Scientist: The starting design is a 79-residue minibinder with this sequence: PSKLERANMTIADGFELLARYGALNPDARKAALDQIDDGLDSLLKALEESGEPDDSPPAVTITTAAENIRRHVNRLRAF

Its target is methyl-accepting chemotaxis protein II from Enterobacteriaceae, represented by this sequence: MLLTPLAKIIAHIREIAGGNLANTLTIDGRSEMGDLAQSVSHMQRSLTDTVTHVREGSDAIYAGTREIAAGNTDLSSRTEQQASALEETAPAWSSSPRQ

The predicted pose of the binder on its target:
């Protein structure tokens, strides 16, 4: 009897460890096993929230990183073209960062 | 990969460790959370070193995401 509720909790914990956070553990009552099930469910919910928000955050960070890199590439391209033009037409130059 | 990309990979790797091991092993959970925090610190340092203006859209995106991730890390440390 005690082993059956504990076996359910252990099986559920093993699913969580395998990355399955979608299942719900339910053991009714105000027993020590019920309290343990509530604690496991709270931990599972917190992990589920974290996985979702971290994936969204990591995607956002990646997008922002690519946008910064694209800006740096554009600046490097402009610098090369400006240097070429100055070599051919403008022997005395001072670059303006505001361009 | 850029410093920003490496820091983001460190964060992502930390969360993979957290998802795989963090539910059953408090020591593994703490280590994964520590790695995520280290990655967040590296990310923000790399952003500062990039010279990107603090109020640019990509900088705000990165810092907002980092702050949200740190809040989740802090919640999980309470377990």

How does the binder sit on it?

Colleague: Every structure and binding effect here comes from computational prediction, with nothing measured. The binder has three helices and lies along a helical stretch of the target. Its third helix runs from Pro58, against target Ile68, to Leu76, against target Leu47, with binder Phe79 just beyond. Its first helix lies alongside, placing Leu4, Asn8 and Phe15 on target Thr65, Ser58 and Val54, respectively.

Scientist: Would the binder mutation p.Leu4Asp likely compromise its hold on the target?

Colleague: Yes, the predicted hold is far weaker. Binder Leu4 rests against target Thr65 and Ile68, whereas the aspartate candidate has no reliable placement. A short, charged side chain probably makes a poor partner for that largely nonpolar patch.

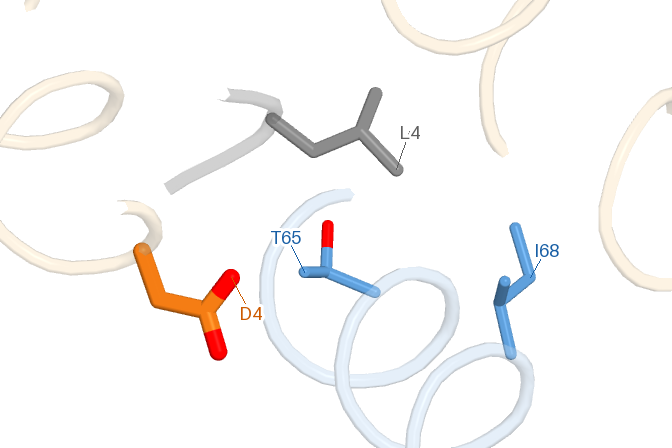
Binder p.Leu4Asp is laid onto the earlier pose, with the old side chain gray, the new one orange, and target Thr65 and Ile68 blue. The close-ups each come from a single predicted structure, whose polar contacts are dashed; the text follows the consensus of the predictions, so the two can differ.

Scientist: What happens to affinity when p.His72Leu is introduced?

Colleague: Predicted affinity falls. His72, in the binder's third helix, lies against target Thr50 and His53. Where leucine would sit is uncertain, but it lacks the flat ring and hydrogen-bonding atoms that may suit these polar neighbors.

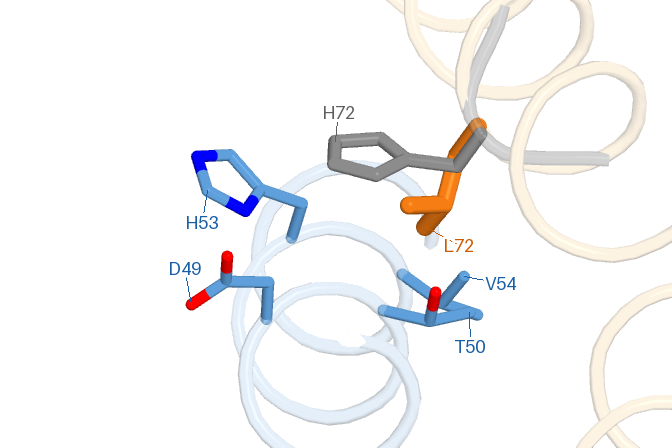
Binder p.His72Leu is laid onto the earlier pose beside target Asp49, Thr50, His53 and Val54.

Scientist: How would p.Pro58Lys change the binder's engagement with the target?

Colleague: It weakens the modelled engagement. Binder Pro58 fits against target Gly64, Glu67 and Ile68. Lysine could in principle pair with that glutamate, but no dependable pose supports this. Compact proline may simply fit the shallow surface around a glycine better.

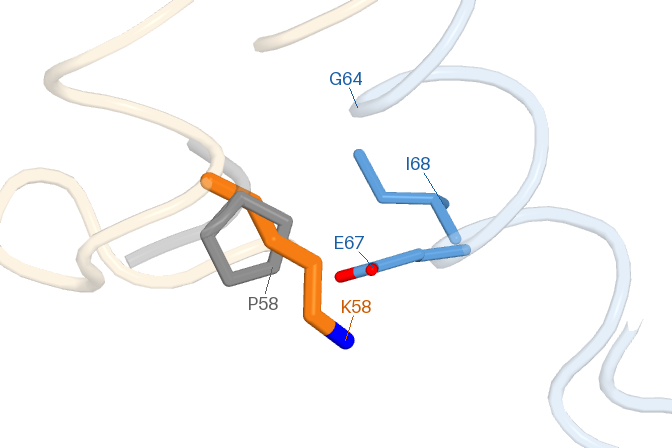
Binder p.Pro58Lys is shown with target Gly64, Glu67 and Ile68.

Scientist: Would you expect p.Leu4Ile/p.Pro58Leu to loosen the hold?

Colleague: Yes, it is predicted to loosen greatly. Both original binder residues touch target Ile68, from different helices, and the new contacts are unresolved. Both replacements are hydrophobic, which suggests that shape matters at this end, though neither mutation can be blamed individually.

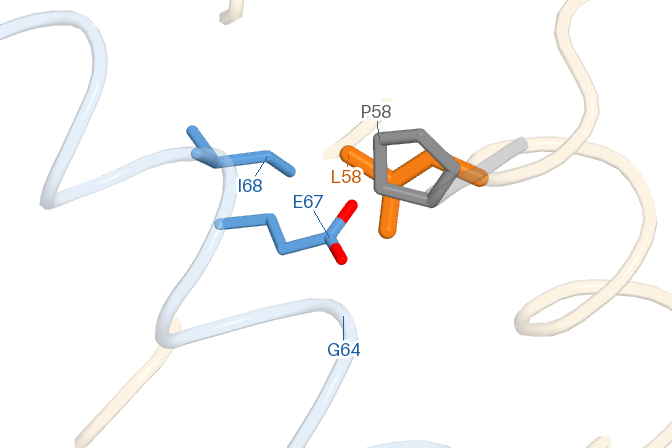
Binder p.Pro58Leu is shown with target Gly64, Glu67 and Ile68.

Scientist: How does p.Ile69Leu change affinity?

Colleague: It lowers the computed affinity. Ile69, midway along the binder's third helix, nestles against target Val54 and Gly57. Leucine has the same volume but branches farther from the backbone, so it may fill that space less well. The candidate's placement is too uncertain to confirm this.

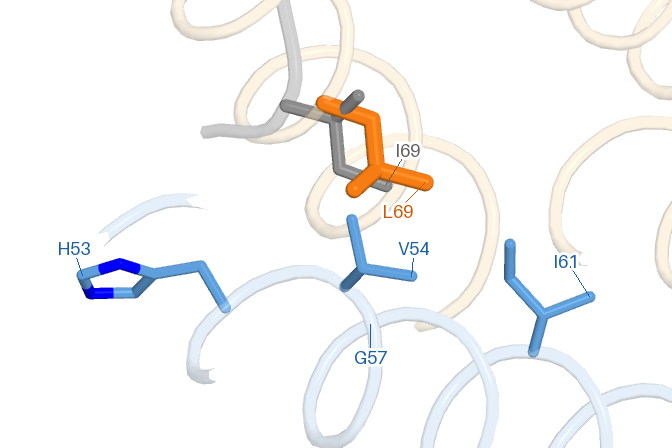
Binder p.Ile69Leu is shown with target His53, Val54, Gly57 and Ile61.

Scientist: Would p.Arg29Trp/p.Ile62Thr likely compromise the hold?

Colleague: Yes, severely, according to the prediction. Binder Arg29 only grazes target Met43, while binder Ile62 covers target Gly64. No clear arrangement emerges afterward. Smaller, more polar threonine may cover the glycine poorly, or bulky tryptophan may crowd its surroundings.

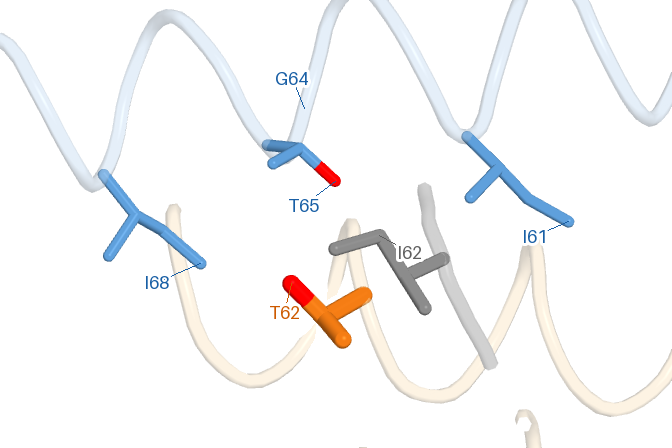
Binder p.Ile62Thr is laid onto the earlier pose beside target Ile61, Gly64, Thr65 and Ile68.

Scientist: What happens to affinity with p.Leu24Asn/p.Phe79Val?

Colleague: Predicted affinity rises sharply, and this becomes the working design. In a binder loop, Leu24 leans on target Ile13 and Ala17, whereas Asn24 hydrogen-bonds to the backbone of that Ile13. At the binder's tail, Val79 keeps phenylalanine's contacts with target His42, Met43 and Ser46 using less bulk.

The first helix also gains packing, with binder Asn8, Leu18 and Ala19 against target Ser58, Thr50 and Val51, respectively. The pair may let the binder settle closer, but their contributions cannot be separated.

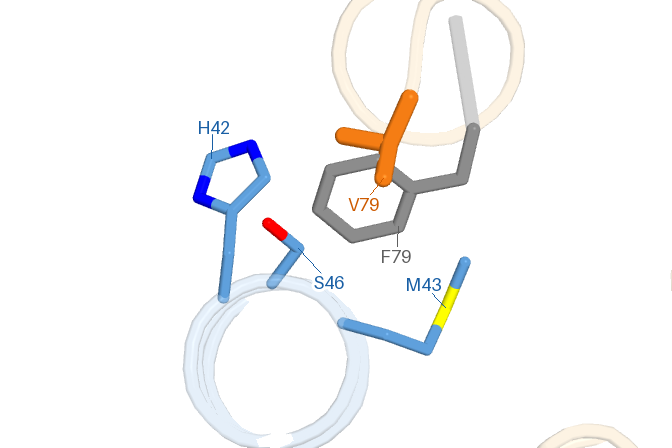
Binder p.Phe79Val is shown with target His42, Met43 and Ser46, with the old binder laid onto the new pose.

Scientist: With both mutations carried forward, how would p.Asn8Met/p.Asn24Ile change engagement?

Colleague: It greatly weakens predicted engagement. Binder Asn8 hydrogen-bonds to the side chain and backbone of target Ser58, and binder Asn24 to the backbone of target Ile13. The candidate cannot be placed reliably, but neither new side chain can reproduce those bonds, a plausible reason for the loss.

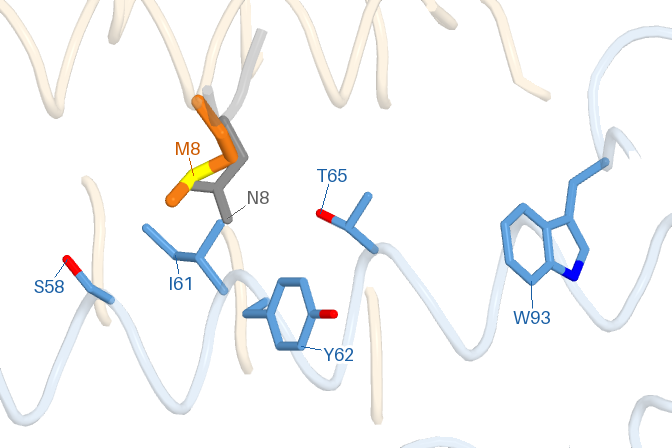
Binder p.Asn8Met is shown with target Ser58, Ile61, Tyr62, Thr65 and Trp93.

Scientist: Would you expect p.Glu52Phe/p.Leu76Ser to loosen the hold?

Colleague: Yes, the modelled hold is much looser. Glu52, in a binder loop, touches target Ile68, and binder Leu76 sits among target Ser46, Leu47 and Thr50. The replacements have no trustworthy contacts. Serine probably leaves leucine's space underfilled, although the phenylalanine could also contribute.

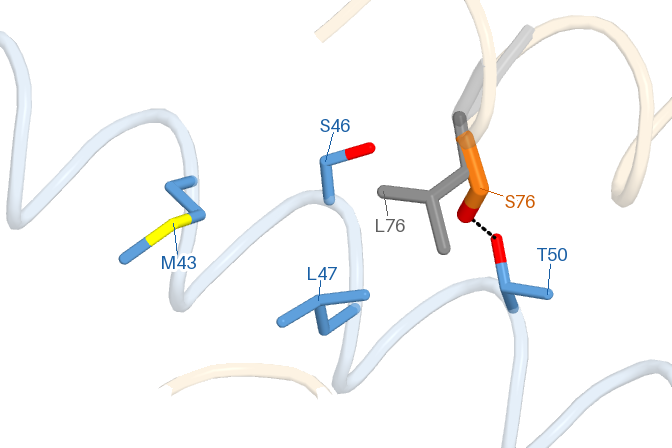
Binder p.Leu76Ser is shown with target Met43, Ser46, Leu47 and Thr50.

Scientist: How does p.Pro53Phe/p.Leu76Ile change affinity?

Colleague: It lowers predicted affinity steeply, leaving the pose in doubt. Binder Pro53 has no consistent target contact, but it may shape its loop. Isoleucine keeps the hydrophobicity of binder Leu76, yet its different branching may fit less well beside target Leu47 and Thr50. Either change could be responsible.

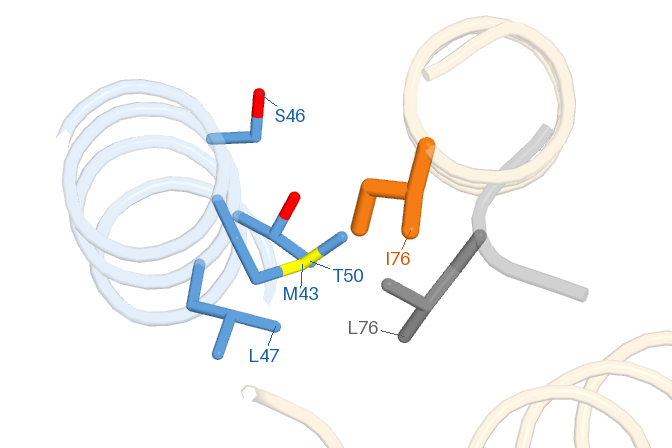
Binder p.Leu76Ile is shown with target Met43, Ser46, Leu47 and Thr50.

Scientist: Would p.Arg20Pro/p.Leu76Asn likely compromise the hold?

Colleague: Yes, a large loss is predicted. Binder Arg20 only brushes target Ala17, but proline there could distort the first helix, since it cannot donate a backbone hydrogen bond. Asparagine meanwhile puts a polar amide where binder Leu76 meets target Leu47. Without a settled pose, both explanations remain inferences.

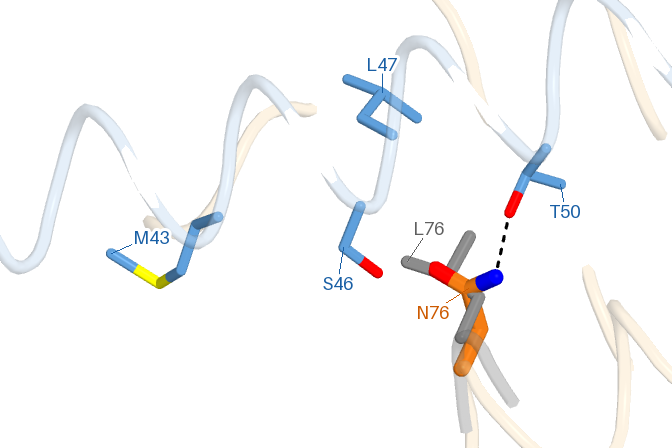
Binder p.Leu76Asn is shown with target Met43, Ser46, Leu47 and Thr50.

Scientist: What happens to affinity when p.His72Asn is introduced?

Colleague: Computed affinity falls sharply. In the working design, His72 hydrogen-bonds to target Asp49 as well as touching target Thr50 and His53. Asparagine's contacts are undetermined. Since both a polar replacement and the earlier leucine fare worse, histidine's combination of reach, ring shape and polarity seems to matter.

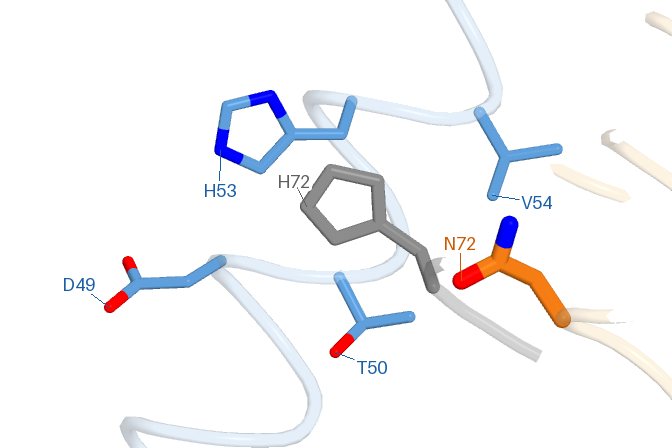
Binder p.His72Asn is shown with target Asp49, Thr50, His53 and Val54.

Scientist: How would p.Phe15Tyr/p.Leu43Lys change engagement?

Colleague: Engagement is expected to be far weaker. Binder Phe15 lies against target Val54 and Arg55, while Leu43 reaches from the binder's second helix to target Ile61. No convincing pose remains. Burying lysine's charge beside that isoleucine could be costly, and tyrosine's hydroxyl may lack room, but neither effect is isolated.

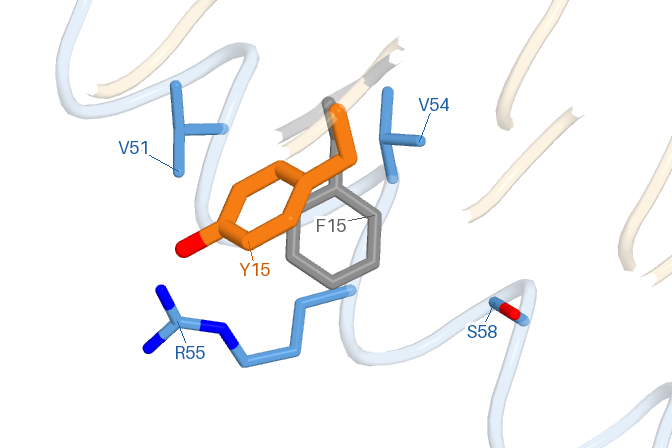
Binder p.Phe15Tyr is laid onto the earlier pose beside target Val51, Val54, Arg55 and Ser58.

Scientist: Would you expect p.Asn8Tyr to loosen the hold?

Colleague: Yes, the predicted hold loosens greatly. Binder Tyr8 still touches target Ser58 and Ile61 and adds target Tyr62, but the hydrogen bonds to that serine disappear. Elsewhere, binder Phe15 gains contact with target Val51, while binder Leu18 loses target Thr50. The ring's added packing apparently cannot make up for a small, well-placed amide.

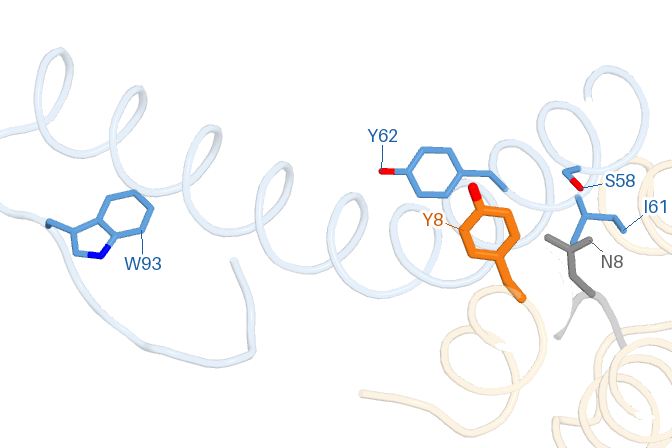
Binder p.Asn8Tyr is shown with target Ser58, Ile61, Tyr62 and Trp93.

Scientist: How does p.Leu4Tyr/p.Ala12Leu change affinity?

Colleague: It lowers modelled affinity by a wide margin. In the working design, Leu4 meets target Thr65, and binder Ala12 just skims target Ser58. Both mutations add bulk to the first helix's contact face and might push it away, though the resulting geometry is uncertain.

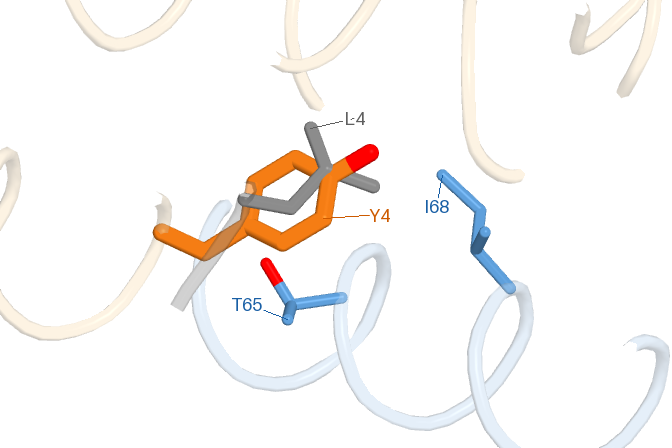
Binder p.Leu4Tyr is shown with target Thr65 and Ile68.

Scientist: Would p.Ala19Val/p.Leu76Tyr likely compromise the hold?

Colleague: Yes, the expected hold is much weaker. Binder Ala19 sits against target Val51, and binder Leu76 against target Ser46, Leu47 and Thr50. Larger residues may overfill either site, but there is no dependable placement to show which.

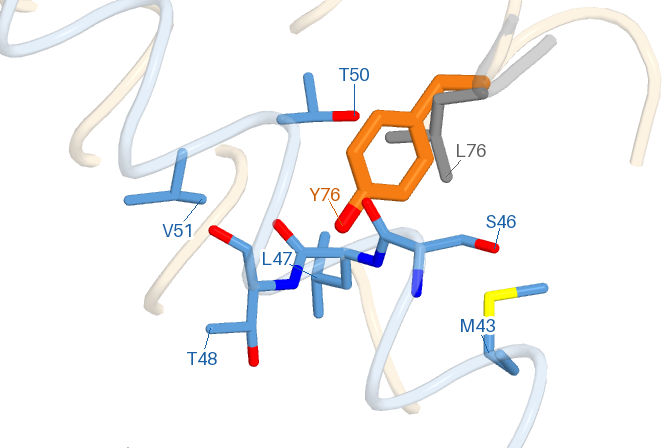
Binder p.Leu76Tyr is laid onto the earlier pose beside target Met43, Ser46, Leu47, Thr50 and Val51.

Scientist: What happens to affinity with p.His72Pro/p.Val73Ile?

Colleague: Predicted affinity drops steeply, and the new contacts are unclear. Proline cannot supply the hydrogen bond from binder His72 to target Asp49 and may kink the third helix. Binder Val73 has only a glancing contact with target Thr50, and the effect of enlarging it cannot be separated out.

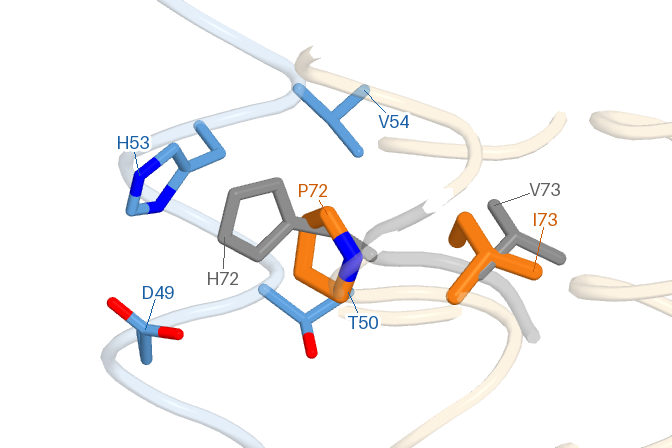
Binder p.His72Pro/p.Val73Ile is shown with target Asp49, Thr50, His53 and Val54.

Scientist: How would p.Phe15Asn change engagement?

Colleague: It strengthens predicted engagement, so the mutation joins the working design. Binder Asn15 gives up phenylalanine's contact with target Arg55, keeps target Val54, and both touches target Val51 and hydrogen-bonds to its backbone. The smaller amide probably suits this spot because even a hydrophobic stretch of helix offers polar backbone atoms.

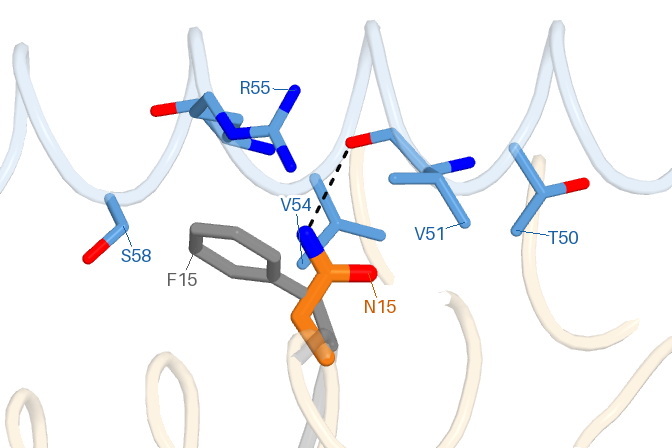
Binder p.Phe15Asn is shown with target Thr50, Val51, Val54, Arg55 and Ser58.

Scientist: Which design comes out best overall?

Colleague: The one carrying p.Phe15Asn/p.Leu24Asn/p.Phe79Val, which is predicted to bind far better than the start. Its sequence is: PSKLERANMTIADGNELLARYGANNPDARKAALDQIDDGLDSLLKALEESGEPDDSPPAVTITTAAENIRRHVNRLRAV

Its interface is modelled with confidence. Binder Arg75 forms a salt bridge with target Asp49, and binder His72 now hydrogen-bonds to target His53. Binder Leu18 rests on target Leu47 and Val51, and binder Arg29 on target Met43. The hydrogen bond from binder Asn24 no longer appears, so its lasting importance is uncertain.

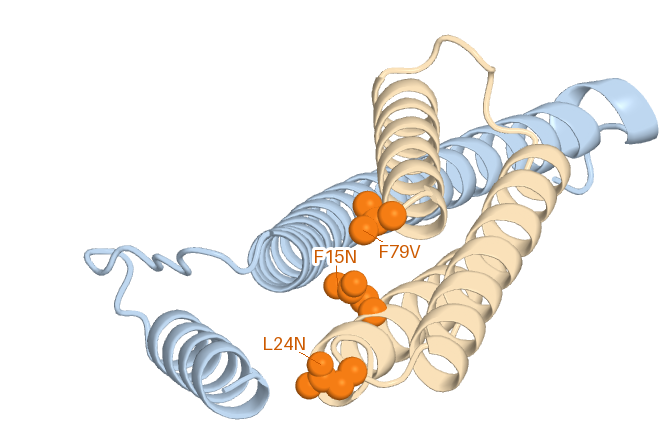
The whole final complex is shown with the target pale blue, the binder pale orange, and side chains that differ from the start as orange spheres.

Scientist: What does this target want from a binder?

Colleague: The predictions favor small amides on the binder's first helix that reach the target backbone: Asn8 at target Ser58 and Asn15 at target Val51. Along the third helix, they favor compact Pro58 by target Gly64, branched Ile69 by target Val54 and Gly57, and the polar ring of His72 by target Thr50 and His53. Nonpolar Leu4 suits the binder's contact near target Thr65.

They also favor keeping hydrophobic Leu43, Ile62 and Leu76 in the binder, and taking Asn24 together with Val79, although that evidence comes only from paired mutations. They disfavor charge in place of nonpolar packing, extra bulk at close contacts, proline within a helix, and trading the hydrogen bonds of binder Asn8 for a larger contact surface.